Minibinder variants against a Myxococcota IMP dehydrogenase

A leucine on a target helix, ringed by binder side chains, marks the centre of this site on inosine 5'-monophosphate dehydrogenase from Myxococcota. All structures and binding outcomes here are computed, not measured.

Target sequence, possibly a single domain: MPDLIPVRQYMSALPETIDEDLSLGDAKDRMYALDVRHLPVLREGRLIGILSQRDVAVAESLAQVELAEISVRQVMTQVPFTCGPNAHVEAVAREMAEHRYGSAIVVEPGHPTRVLGVFTTTDALRALAEIVDGLMGKN

Starting 80-residue minibinder: SVSVKEVKKLLKKFMNLEISKEEFKKKLQEKFPGKSPLEIARELVKANPNDKMFLFQVALALHKAFPIEDPKALVKAMKQ

The predicted pose of the binder on its target:
Amino acid sequence: MPDLIPVRQYMSALPETIDEDLSLGDAKDRMYALDVRHLPVLREGRLIGILSQRDVAVAESLAQVELAEISVRQVMTQVPFTCGPNAHVEAVAREMAEHRYGSAIVVEPGHPTRVLGVFTTTDALRALAEIVDGLMGKN
Amino acid sequence: SVSVKEVKKLLKKFMNLEISKEEFKKKLQEKFPGKSPLEIARELVKANPNDKMFLFQVALALHKAFPIEDPKALVKAMKQ
């Protein structure tokens, strides 16, 4: 069975990260410039959360002040879903589907605040499609 | 009646991960018994109409605690 594929094979390695005090406006511009929908959020270099495109969109719809006045810390998802780089794609994707997580932050084993990558639902779909292609090719 | 100071303290605890989403919802319901998220938002606008950052933080916290709540409905309720 080809289902023991590690998330590091499909993750976005060495992702851009943002500080918790960055303005929401700058974070939105960063997402746009990098063409990413999720950015890990750091406090003094340590992972504390994740900001998603959906978080930004919700905050925009609720805002009565300029986005420059809103910090990432105020909007971010504070308890991000994390996994190790050798976690299996199937298990991680299952957890993401069950809990509706848009991404998993890949962290260094033994150092849960140290970001190695981001594994998104798009990455999970790509991995699943390749796995299915492999299975269909053997029949 | 519920004070803005007490609500600000509750929001700060929730935003700082000092309490869970479930504990936040419980404490909010204790302060506003029998009231929907929209009703709570309207009361807080009436209590403190000029602190737009506070009202944004209230709206965001309510949206996070009740995630199927339409954010446009919440904004509309707060503007009335």

That leucine is target Leu62, met by the binder's fourth and fifth helices. Each round makes one mutation in the incumbent, the best binder so far, and only improvements are carried forward.

Round 1. Does p.Leu55His improve binding, or is it a liability? Prediction: It improves binding, and His55 is kept. Both side chains, on binder helix 4, only graze target Gln64, so the contacts do not explain the gain.

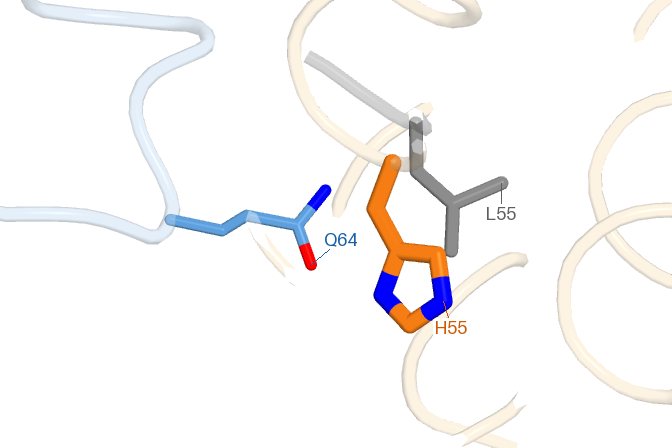
The p.Leu55His mutation beside target Gln64, with the old side chain gray, the new one orange and target residues blue. Here and below, any dashes link polar atoms that lie close in one sampled model; the text goes by what most predictions agree on, which may be fewer bonds.

Round 2. Is p.Leu60Thr better, worse or the same as the incumbent? Prediction: Worse. Leu60 on binder helix 4 rests against target Leu62, whereas threonine only brushes Leu62 and Gln74. The shorter, more polar side chain probably gives up hydrophobic contact, and new hydrogen bonds elsewhere, to target Gln78 and Arg73, do not compensate.

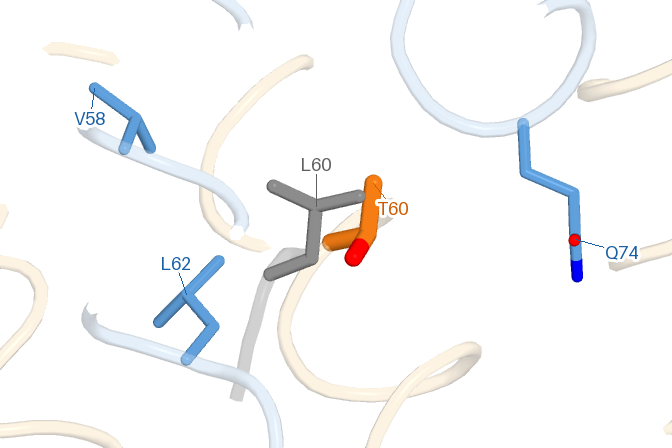
The p.Leu60Thr mutation with target Val58, Leu62 and Gln74.

Round 3. What does p.Phe56Ala do to binding? Prediction: It impairs binding severely. The ring on binder helix 4 nestles among target Ala59, Leu62, Ala63 and Ile70. Alanine reaches only Ala63 and Val65, presumably leaving much of this hydrophobic patch uncovered.

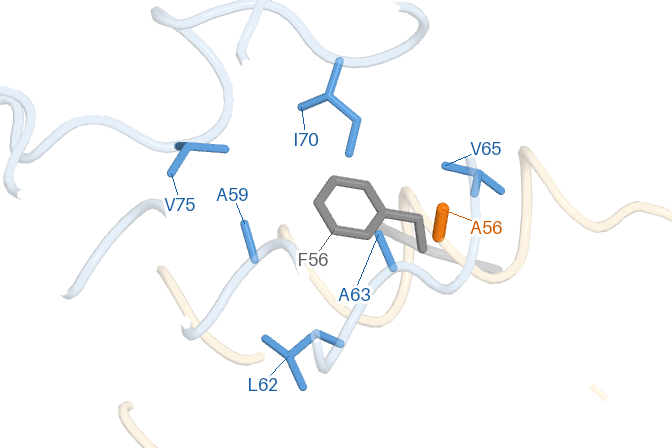
The p.Phe56Ala mutation among target Ala59, Leu62, Ala63, Val65 and Ile70.

Round 4. What's the verdict on p.Phe56Ile? Prediction: Unfavourable, with far weaker binding. Isoleucine keeps target Ala59, Leu62 and Ala63 but misses Ile70, and the binder shifts. Binder Ala59 leaves target Leu62, binder His63 trades target Val58 for Arg54, and binder Met53 and Leu60 pick up target Ile70 and Asp55, respectively. Hydrophobicity alone seems unable to replace the ring's size and shape.

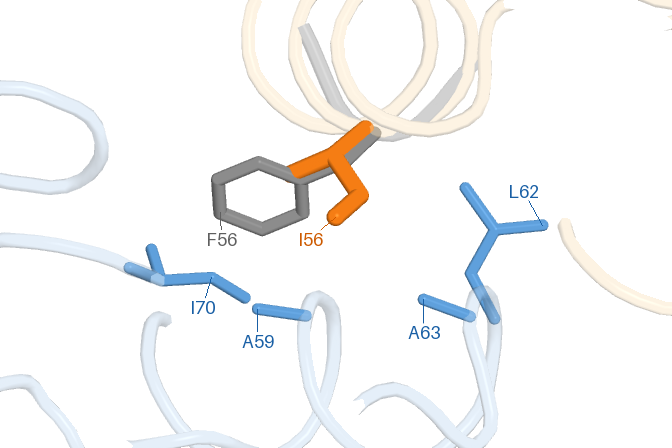
The p.Phe56Ile mutation with target Ala59, Leu62, Ala63 and Ile70, the old binder laid onto the new pose.

Round 5. Would you expect p.Met15Phe to loosen the binder's hold? Prediction: No, it tightens it, and Phe15 is kept. Methionine on binder helix 1 makes a backbone hydrogen bond to target Gln78; phenylalanine instead lies against target Gln74. The backbone of binder Phe14 now bonds to Gln78, while binder Asn16 bonds to target Arg73 and, through its backbone, Arg43. The ring may help seat this whole stretch.

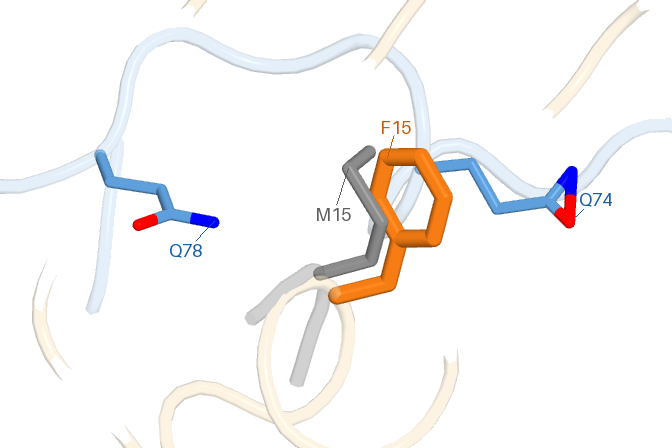
The p.Met15Phe mutation with target Gln74 and Gln78, the old binder laid onto the new pose.

Round 6. Does p.His63Tyr help binding, or is it a liability? Prediction: It helps, and Tyr63 joins the incumbent. On binder helix 4, tyrosine retains histidine's contact with target Val58 and adds a hydrogen bond to target Arg54. Its longer, hydroxyl-tipped side chain plausibly suits this pairing of nonpolar and charged neighbours.

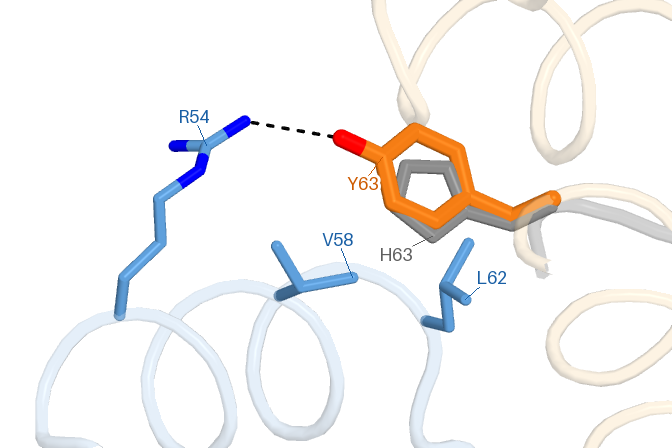
The p.His63Tyr mutation with target Arg54, Val58 and Leu62.

Round 7. Is p.Ala59Leu better, worse or the same as the incumbent? Prediction: About the same, so alanine stays. Either residue on binder helix 4 touches target Leu62. Binder Phe56 and Met78 gain contact with target Gln64, without evident benefit.

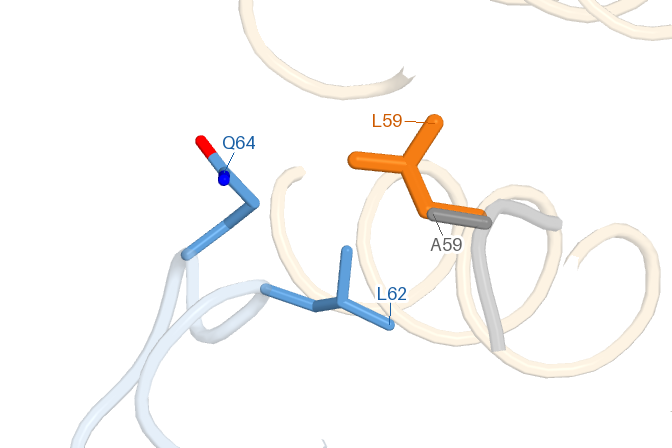
The p.Ala59Leu mutation with target Leu62 and Gln64.

Round 8. What does p.Phe14Thr do to binding? Prediction: It leaves binding essentially unchanged. This position on binder helix 1 loses its ring's contact with target Gln78 but keeps the backbone hydrogen bond, which may be what matters. Binder Lys64 also gains a bond to the backbone of target Gln74.

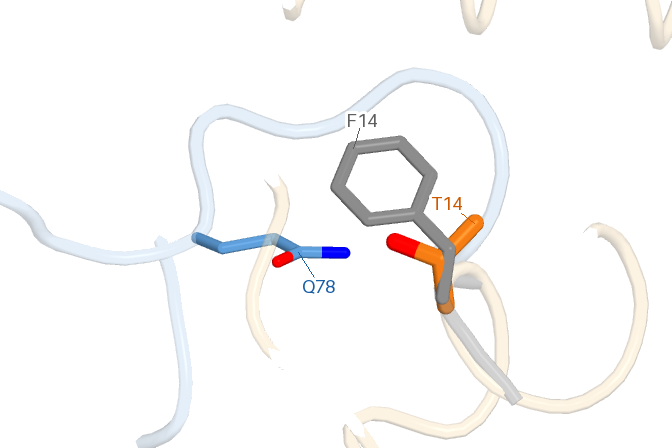
The p.Phe14Thr mutation beside target Gln78.

Round 9. What's the verdict on p.Lys76Glu? Prediction: Neutral, with binding about the same. Neither side chain on binder helix 5 makes lasting contact with the target, which is probably why the charge reversal is tolerated.

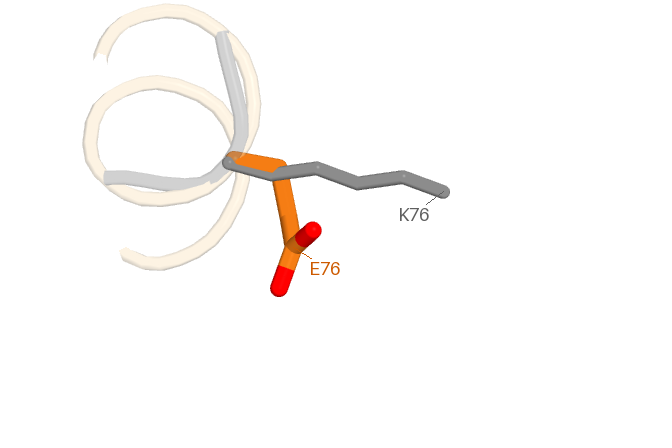
The p.Lys76Glu mutation, with no target residue near enough to draw.

Round 10. Would you expect p.Lys64Tyr to loosen the hold? Prediction: Yes, it loosens. Lysine on binder helix 4 leans on target Val75 and hydrogen-bonds to the backbones of Val75 and Met76. Of these, tyrosine keeps only the Val75 bond, adding one to target Asp55, while binder Leu17 gains contact with target Arg73. A flexible chain ending in an amine probably serves this backbone better than a single hydroxyl.

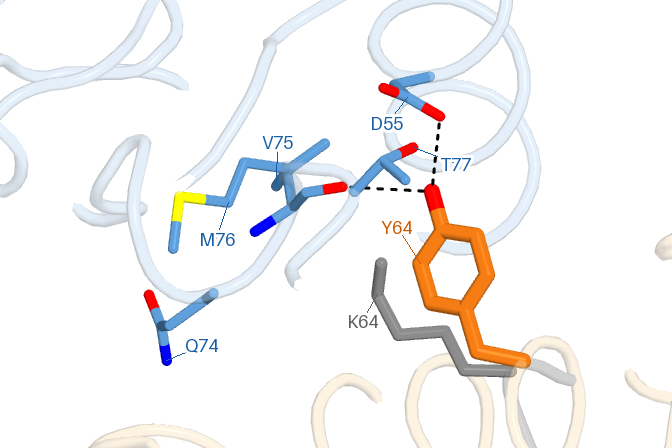
The p.Lys64Tyr mutation with target Asp55, Val75 and Met76.

Round 11. Does p.Phe14Ser improve binding, or is it a liability? Prediction: Neither; it's neutral. Like threonine, serine gives up the packing against target Gln78 but preserves the backbone bond, and binder Lys64 again reaches the backbone of target Gln74. The ring appears dispensable.

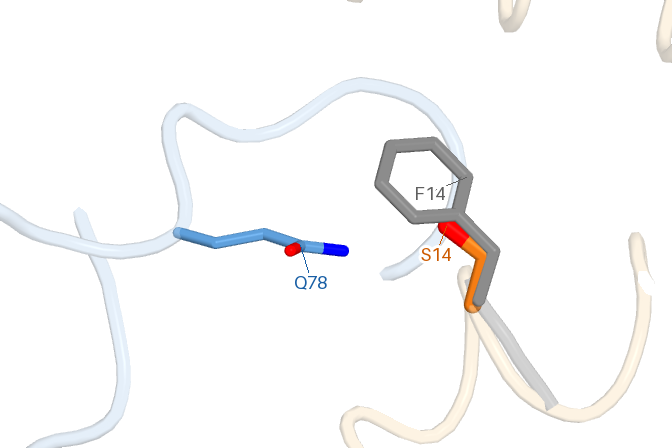
The p.Phe14Ser mutation beside target Gln78.

Round 12. Is p.His55Gln better, worse or the same as the incumbent? Prediction: About the same, so histidine stays. Glutamine turns a glancing contact with target Gln64 into a hydrogen bond. Since it matches histidine, which outranks leucine, polarity may count for more here than that particular bond.

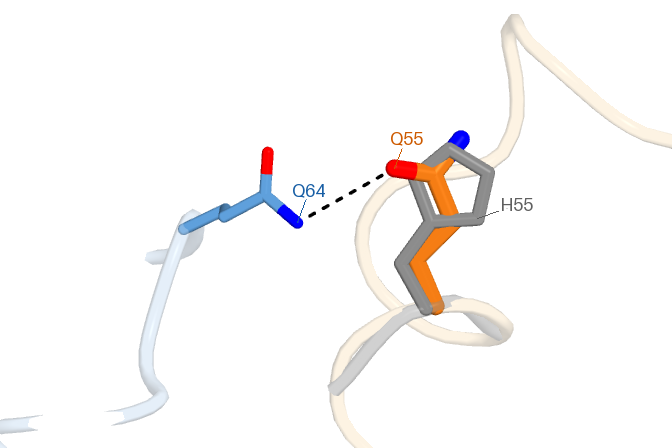
The p.His55Gln mutation beside target Gln64.

Round 13. What does p.Phe15Trp do to binding? Prediction: It impairs binding. Tryptophan covers target Arg73 as well as Gln74, but binder Leu60 loses its own contact with Gln74. The larger ring may disturb the fit around it.

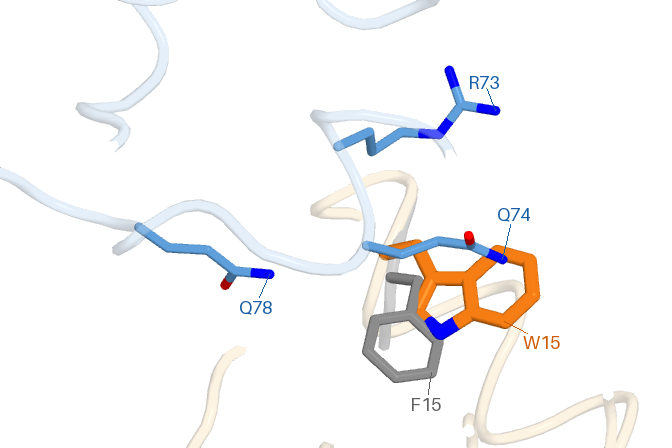
The p.Phe15Trp mutation with target Arg73, Gln74 and Gln78.

Round 14. What's the verdict on p.Tyr63Lys? Prediction: Unfavourable, with weaker binding. Lysine still lies against target Val58, but the hydrogen bond to target Arg54 gives way to two positive charges close together. Repulsion and the lost bond are both likely costs.

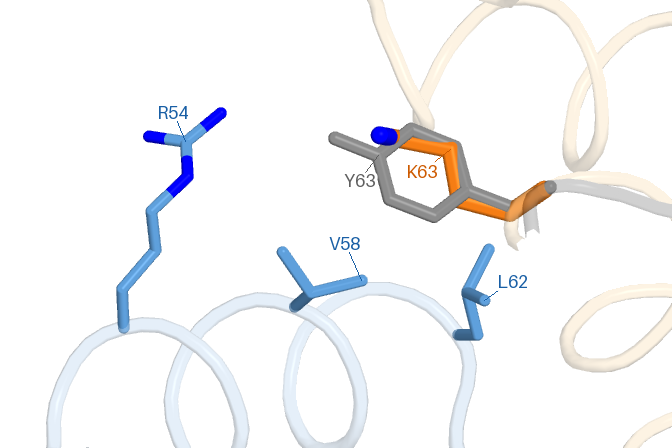
The p.Tyr63Lys mutation with target Arg54, Val58 and Leu62.

Round 15. Would you expect p.Gln57Ser to loosen the hold? Prediction: No, the hold is about the same. Glutamine and serine both hydrogen-bond from binder helix 4 to target Gln74, so the shorter polar group apparently suffices.

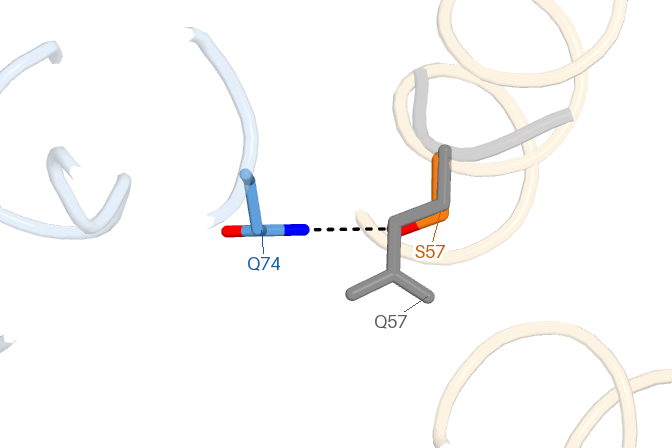
The p.Gln57Ser mutation beside target Gln74.

Round 16. Does p.Phe15Leu improve binding, or is it a liability? Prediction: It's a major liability. Where the ring rests on target Gln74, leucine merely skims Arg73 and Gln74. Binder Asn16 loses its backbone bond to target Arg43, and binder Leu17 parts from target Ile48, again suggesting that phenylalanine positions its neighbours.

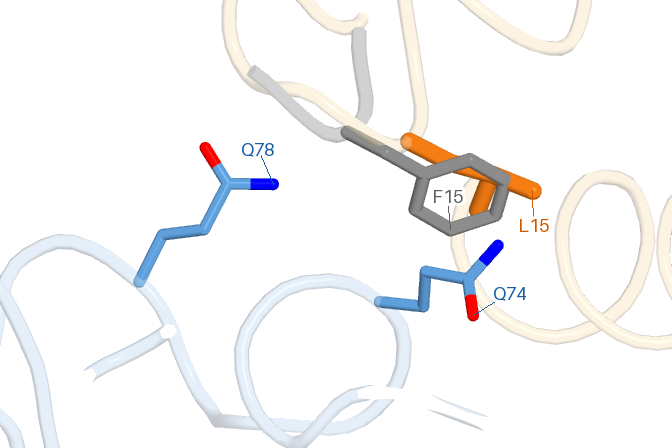
The p.Phe15Leu mutation with target Gln74 and Gln78.

Round 17. Is p.Leu17Met better, worse or the same as the incumbent? Prediction: About the same. From a binder loop, leucine touches target Ile48, Met76 and Gln78. Methionine misses Met76 but keeps the others, and its similar hydrophobic bulk seems adequate.

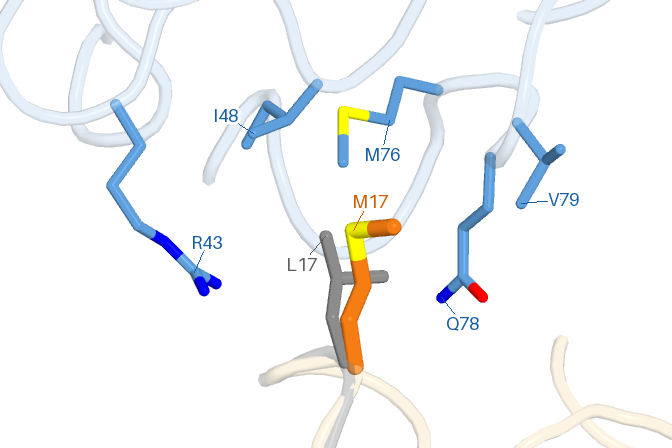
The p.Leu17Met mutation with target Ile48, Met76 and Gln78.

The best design overall carries p.Met15Phe + p.Leu55His + p.His63Tyr. It is predicted to bind far better than the start, with a confidently modelled interface.

Final sequence: SVSVKEVKKLLKKFFNLEISKEEFKKKLQEKFPGKSPLEIARELVKANPNDKMFHFQVALALYKAFPIEDPKALVKAMKQ

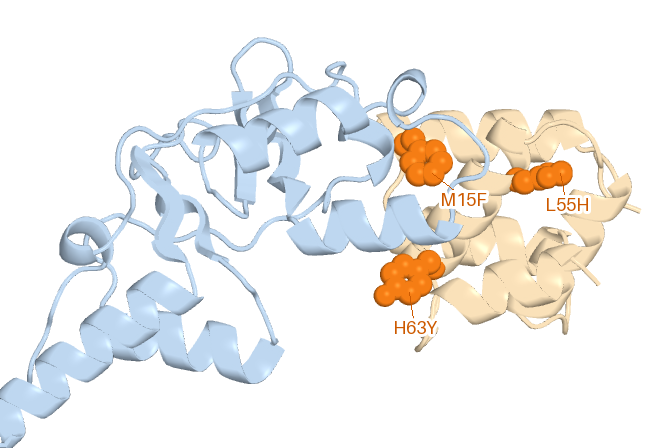
The final complex, target pale blue and binder pale orange, with the side chains of p.Met15Phe + p.Leu55His + p.His63Tyr as orange spheres.

For this target, the predictions favour a hydrophobic centre, with binder Phe56 and Leu60 against target Leu62 and its neighbours. Around it, they favour binder Phe15 on target Gln74, binder Tyr63 spanning target Val58 and Arg54, and binder Lys64 bonded to the backbone of target Val75 and Met76. A polar residue, histidine or glutamine, suits binder position 55, while positions 14, 17, 57, 59 and 76 tolerate the substitutions tried without gaining from them.

The predictions weigh most heavily against replacing the binder's rings at 15 and 56 with smaller aliphatic side chains. They also disfavour the bulkier tryptophan at 15, threonine at 60, tyrosine at 64, and a positive charge at 63 facing target Arg54.